# Side-chain variants of a minibinder against a DUF1579 protein

The target was a DUF1579 domain-containing protein from *Methanosarcina*.

Target sequence: MMLYSDVFMQERKVKVMDFTGEWHIYEMEQWDEDYFNMDVQAYIMIEPDNMGHFQFGLVYGDIDGRIVEYADGKRFEFTFEGNEECDHVFGSGWVKIKEKDVLEGEFRFHLGDSSTFLAMRAK

Starting binder sequence: QLAKMLKRLAILLKELAKAQNRVAASGGHASTKQRARVQKLQAHIRKQIRKVRAMQKQQAKKKKKQ

The two are predicted to dock like this:
Amino acid sequence: MMLYSDVFMQERKVKVMDFTGEWHIYEMEQWDEDYFNMDVQAYIMIEPDNMGHFQFGLVYGDIDGRIVEYADGKRFEFTFEGNEECDHVFGSGWVKIKEKDVLEGEFRFHLGDSSTFLAMRAK
Amino acid sequence: QLAKMLKRLAILLKELAKAQNRVAASGGHASTKQRARVQKLQAHIRKQIRKVRAMQKQQAKKKKKQ
């Protein structure tokens, strides 16, 4: 009985599913809801291959990330590249699971603003 | 369409006011990023105002034809 390989496969699925999916942003430090939901309901999408994308306010970005393990838990750390209206933007960010179905994270724009955010897993 | 554009403009003006208040609250010590945010919002607002004006001209032309 290969219990180790079964546990390993289960842990891999859980790691991918912990962050994977669509998350609706419902709070940002820097911006109010009417701004960040201005065009679409603000979201961050994390895909199983650690790619993804997000949209809030005037910003759309493509995500390139990886899972990093810390003593206090896992984080999905990423860089992003995209647009704010017609202007090119890029930067970095991170998320962690704050509690069941709630992400906490941050966007840091190169030569721009930074904001923390909270998001809830989309249904 | 004009209503959606006006809503976007109102939101951007509100964001500009908040960004300007942060600069004012800094007492002359506003960061380069804070000042740049104000300038970027002003540019977005000018673009949005031009779009609104163009739409208003189009609606005025339709009203005269009707």

All structures and binding effects were predicted rather than measured, and may be mistaken.

## 1. R22Q

Arg22, in the binder's first helix, only grazed target Gln30. Swapped into the starting design, R22Q boosted predicted binding and gave the new running best. Gln22 made no lasting contact. Elsewhere, binder Glu15 no longer lay near the like charge of target Asp34, which may have helped, although binder Arg37 lost its salt bridge to target Glu84.

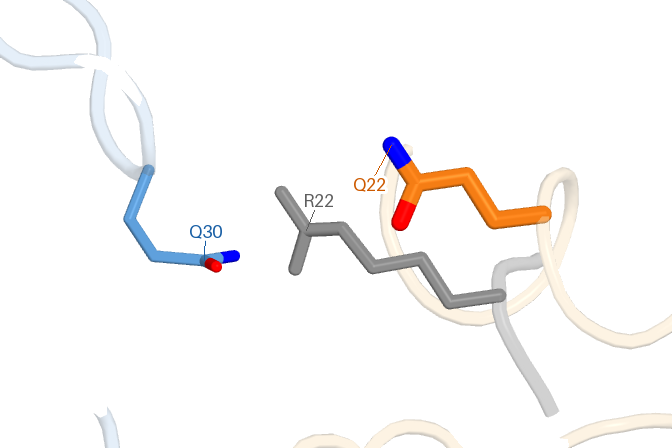
R22Q beside target Gln30, with the old side chain gray, the new one orange and the target blue. The close-ups each come from a single predicted structure, whose polar contacts are dashed; the discussion ignores those that don't recur across predictions.

## 2. R37K+H44R

In the binder's second helix, Arg37 brushed target Gln30 and Asp113, while His44 rested on target Leu58 and Glu84. Under R37K+H44R, the modelled interaction was essentially undisturbed, and the running best stood. Lys37 paired with target Asp113, and Arg44 with target Glu84, Glu85 and Asp87. The cost of desolvating these charges may have offset the new salt bridges.

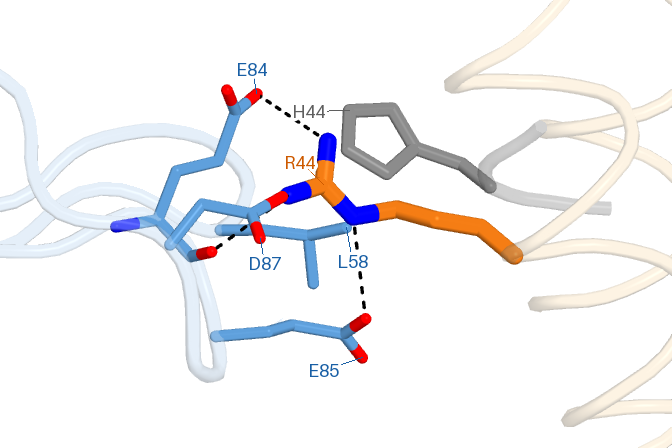
H44R with target Leu58, Glu84, Glu85 and Asp87.

## 3. R8K+E15Q

In the first helix, Arg8 lay against target Met38 and paired with Asp39 and Glu85; binder Glu15 touched target Trp31 and Tyr35. For R8K+E15Q, the predicted outcome was a gain of affinity, and both mutations were carried forward.

The binder shifted. Lys8 contacted target Tyr35, Met38 and Leu58 and formed salt bridges with Glu84 and Glu85, while binder Gln15 hydrogen-bonded to target Asp34. Binder Lys4 and Lys7 also joined the interface. Removing a negative charge plausibly suited this acidic surface, but neither mutation was tested alone.

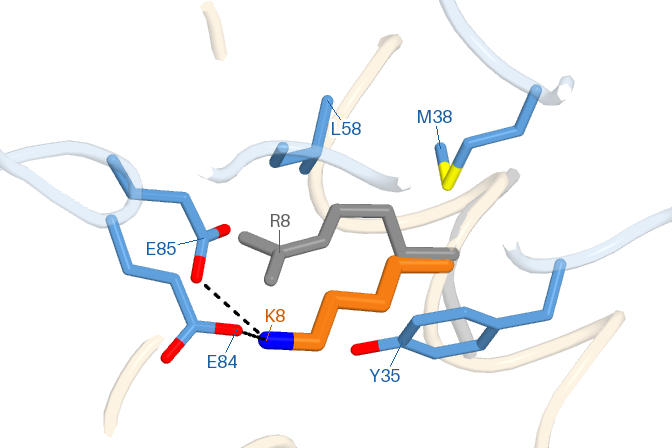
R8K with target Tyr35, Met38, Leu58, Glu84 and Glu85, the old binder overlaid on the new pose.

## 4. R37Y

Binder Arg37 now donated a hydrogen bond to the backbone of target Gln30. Introduced into the running best, R37Y impaired predicted binding and was dropped. Tyr37 hydrogen-bonded to target Trp31, and the binder moved, losing the contacts recently gained by Lys4 and Lys7. The rigid ring may have been accommodated at their expense.

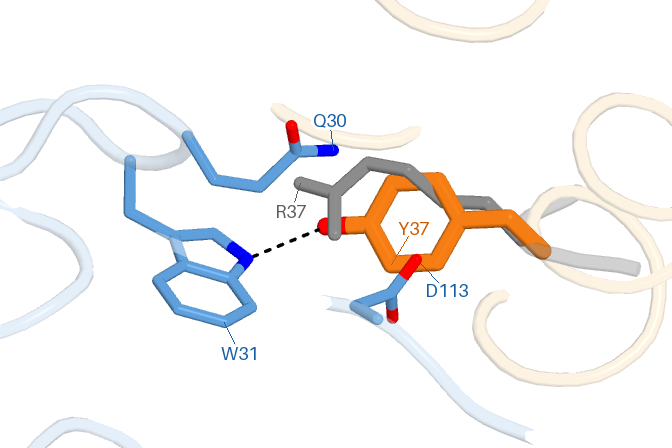
R37Y with target Gln30, Trp31 and Asp113, the old binder overlaid on the new pose.

## 5. R37M

This variant replaced the same arginine, bonded to target Gln30, with methionine. With R37M, the computed interaction was about as strong as before, and Arg37 stayed. Met37 leaned on target Gln30, while binder Gln15 gained hydrogen bonds to the target backbone. The arginine's bond thus seemed dispensable when its replacement was flexible.

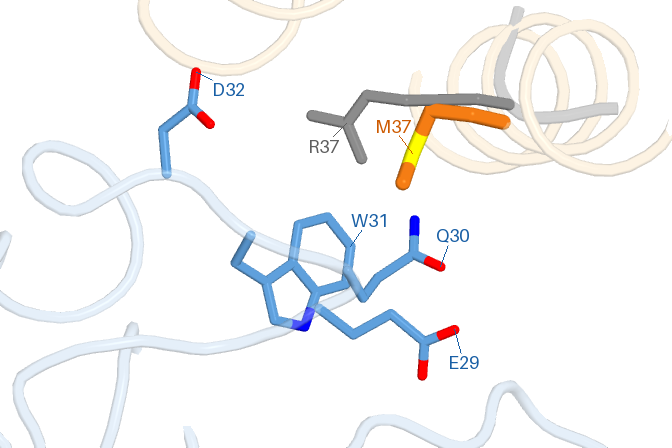
R37M with target Glu29, Gln30, Trp31 and Asp32.

## 6. K7L+H44R

Binder Lys7 touched target Met38 and hydrogen-bonded to its backbone; binder His44 now lay against target Trp31 and hydrogen-bonded to Asp113. The prediction for K7L+H44R was a loss of affinity, so neither was kept. Leu7 still touched Met38 but could not bond to it. Arg44 stayed on Trp31 and, like binder Lys40, formed a salt bridge with Asp113. This variant alone could not assign the loss to either mutation.

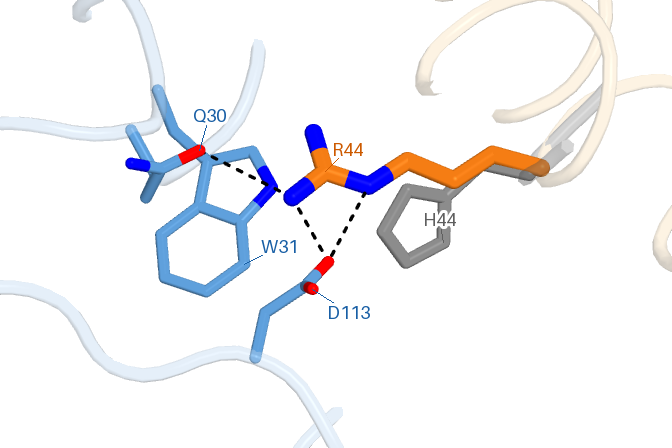
H44R with target Gln30, Trp31 and Asp113.

## 7. I11Y

Ile11, in the first helix, nestled among target Asp34, Tyr35 and Met38. Placed in the running best, I11Y severely impaired modelled binding and was rejected. Tyr11 kept those neighbours and hydrogen-bonded to target Asp32. However, binder Lys8 parted from target Met38, and binder Leu12 from target Trp31 and Tyr35. The larger ring probably wedged apart a close hydrophobic fit.

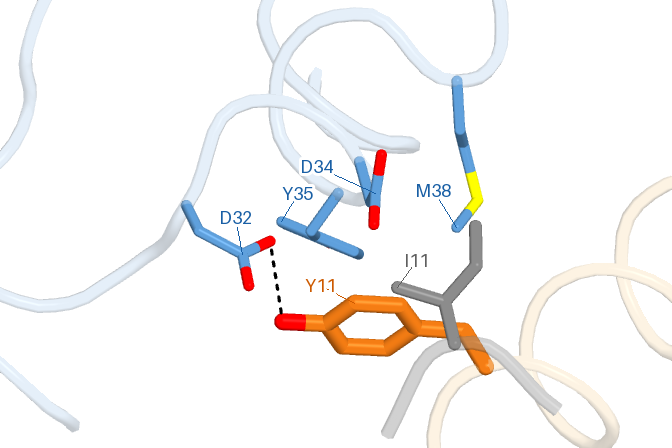
I11Y with target Asp32, Asp34, Tyr35 and Met38.

## 8. K7L

Binder Lys7, the partner of the target's Met38 backbone, was next mutated alone. K7L left the predicted interaction largely undisturbed and was not adopted. Leu7 retained the packing against Met38, so the hydrogen bond apparently mattered little. This pointed to H44R as the liability in variant 6.

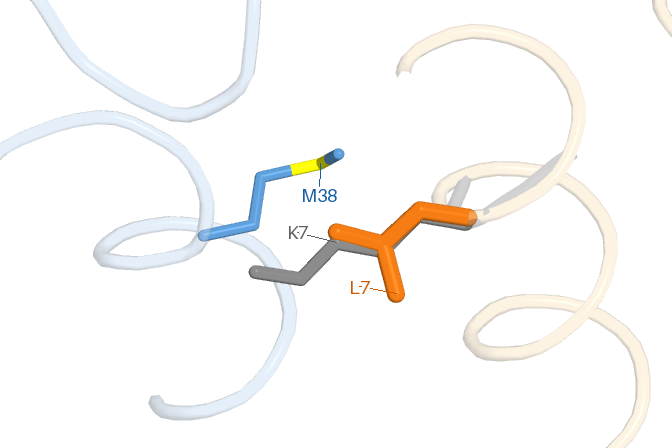
K7L with target Met38.

## 9. K18F

Lys18, in the first helix, formed a salt bridge with target Asp32. For K18F, the computed outcome was a loss of affinity, and the lysine stayed. Phe18 found no stable partner, suggesting that a useful charge pair had been traded for an unused hydrophobic ring.

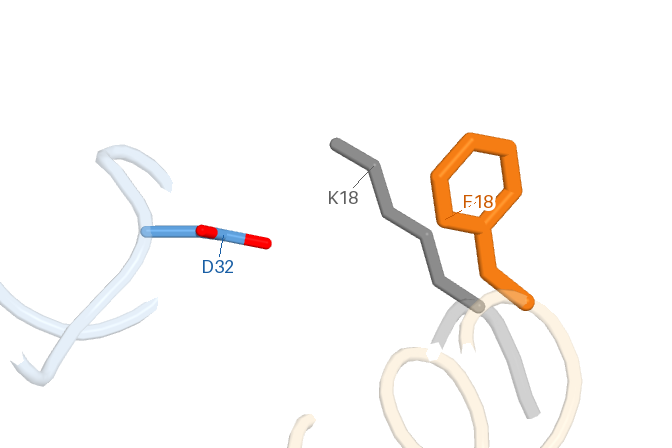
K18F with target Asp32.

## 10. K51R

Lys51, in the second helix, paired with Glu85 and Asp87 in an acidic target loop. Swapped into the running best, K51R sharply weakened predicted binding and was discarded. Arg51 kept both salt bridges, added one to target Glu84 and lay against Glu85. These contacts did not explain the loss.

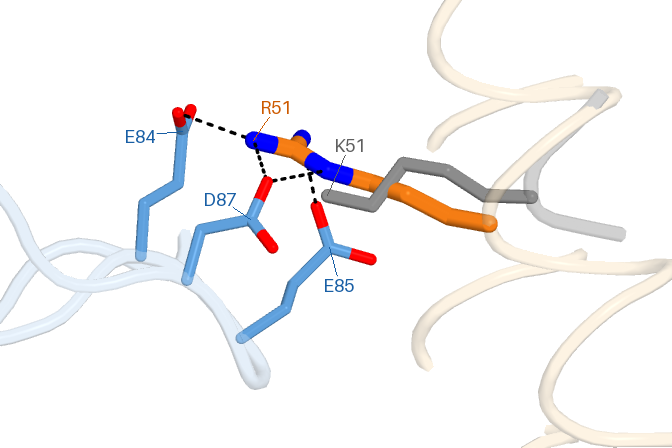
K51R with target Glu84, Glu85 and Asp87.

## 11. R37Y+H44R

Binder Arg37 held the backbone of target Gln30, and binder His44 met target Trp31 and Asp113. Owing to R37Y+H44R, the modelled interaction was undermined, and the running best stood. Tyr37 only skimmed Gln30, whereas Arg44 engaged all three target residues. Binder Leu12 lost target Trp31 and Tyr35, so the new polar contacts may have cost hydrophobic packing.

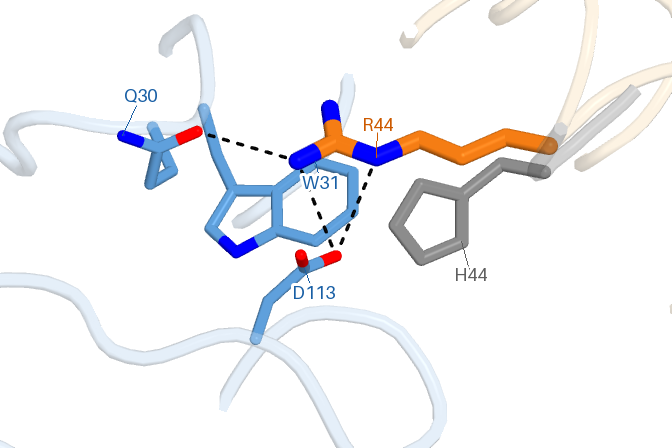
H44R among target Gln30, Trp31 and Asp113.

## 12. Q1I

Gln1, at the binder's N-terminus, made only glancing contact with target Cys86. For Q1I, the prediction was no appreciable change in affinity, and the mutation was set aside. Ile1 had no persistent contact, consistent with a position at the margin of the interface.

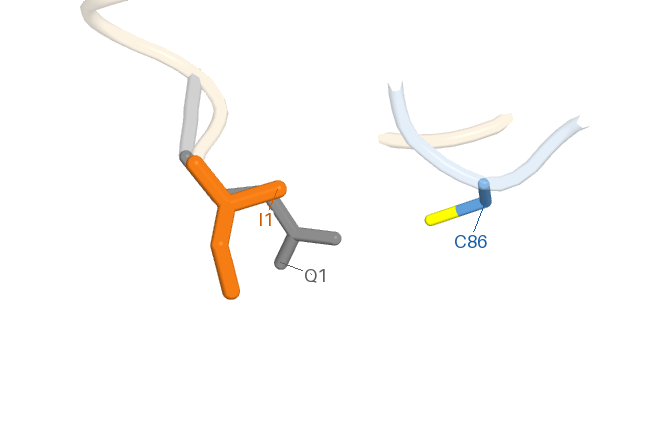
Q1I with target Cys86.

## 13. H44R

Binder His44, in contact with target Trp31 and Asp113, was now mutated alone. Introduced into the running best, H44R impaired computed binding and was not retained. Arg44 kept both partners and hydrogen-bonded to target Gln30, but binder Leu12 lost Trp31, and binder Lys18 lost target Asp32. In this pose, unlike that of variant 2, the longer side chain seemed to disturb packing around the tryptophan.

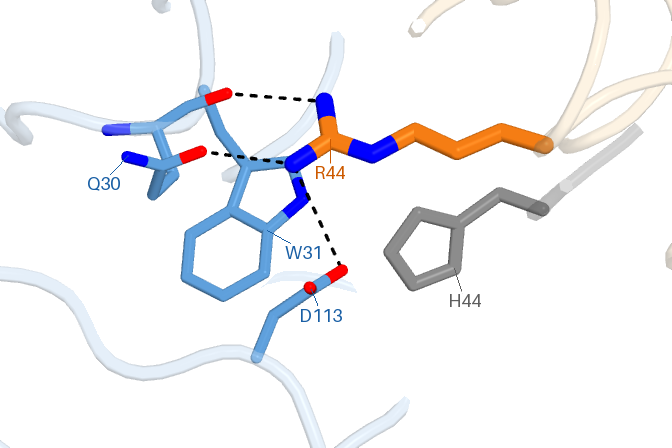
H44R beside target Gln30, Trp31 and Asp113.

## 14. Q15M

Gln15, in the first helix, touched target Asp32 and hydrogen-bonded to Asp34. Through Q15M, the predicted interaction was greatly reinforced, and this variant became the running best. Met15 gave up the hydrogen bond and settled against target Trp31, Asp32 and Tyr35. Its flexible, sulfur-containing chain probably covered the two aromatic rings better than a polar side chain could.

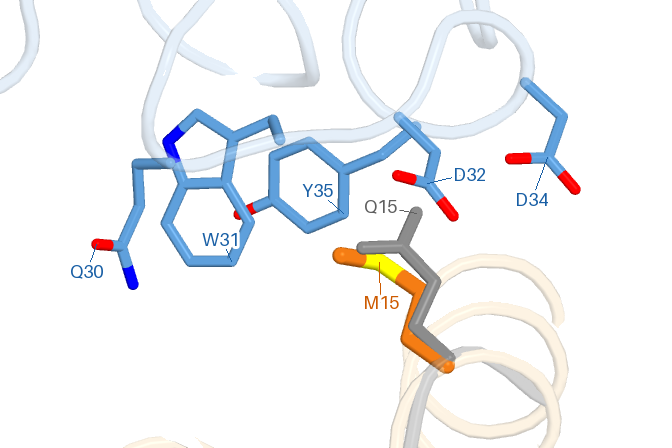
Q15M with target Gln30, Trp31, Asp32, Asp34 and Tyr35.

## 15. R37K+H44W

Binder Arg37 still bonded to target Gln30, and binder His44 still met target Trp31 and Asp113. The predicted outcome of R37K+H44W was a large loss of affinity, and both were dropped. Lys37 paired with Asp113, while Trp44 lay on target Leu58, Glu84 and Glu85 and hydrogen-bonded to Asp87. The binder shifted, separating its Lys4 from Leu58 and its Lys7 from target Met38. The bulky indole may have forced the move, although its effect was not isolated.

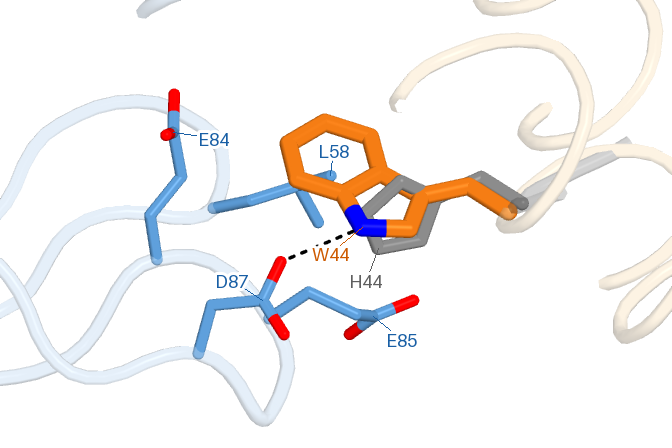
H44W with target Leu58, Glu84, Glu85 and Asp87, the old binder overlaid on the new pose.

## 16. M5H

Met5, early in the first helix, rested against target Glu85. Placed in the running best, M5H greatly impaired predicted binding and was rejected. His5 touched the same residue, so the contacts left the loss unexplained.

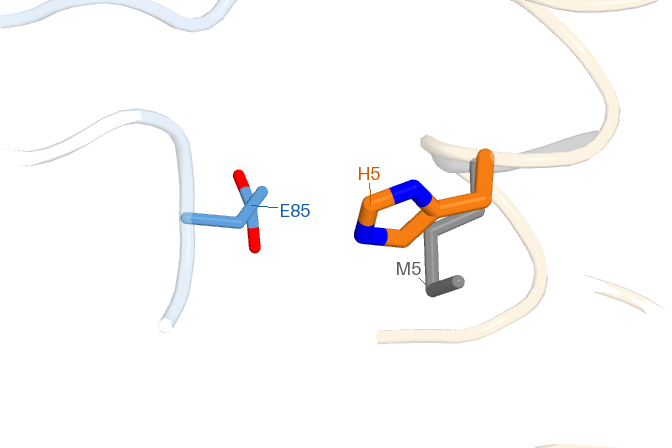
M5H with target Glu85.

## The best design and what the target favored

Variant 14 was best overall. It differed from the start by R8K+E15M+R22Q and was predicted to bind far better.

Final binder sequence: QLAKMLKKLAILLKMLAKAQNQVAASGGHASTKQRARVQKLQAHIRKQIRKVRAMQKQQAKKKKKQ

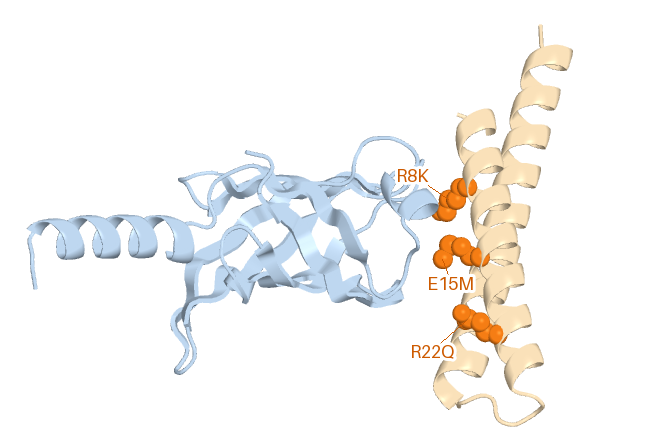
The final complex, with the target pale blue, the binder pale orange and side chains that differ from the start as orange spheres.

The predictions favored a hydrophobic core of modest bulk, with binder Ile11, Leu12 and Met15 covering target Trp31, Tyr35 and Met38. Methionine at position 15 gave the clearest single gain. Around this core, binder lysines met target carboxylates: Lys4 with Asp39, Lys8 with Glu84 and Glu85, Lys14 with Asp34, Lys18 with Asp32, and Lys51 with Glu85 and Asp87.

The predictions also favored keeping binder Met5 and His44, and glutamine over arginine at position 22. They tolerated isoleucine at 1, leucine at 7 and methionine at 37. They disfavored the aromatic replacements tried at 5, 11, 18 and 37, as well as arginine at 51 and, in the final pose, at 44. Extra salt bridges and hydrogen bonds did not reliably raise predicted affinity, particularly when core packing was lost.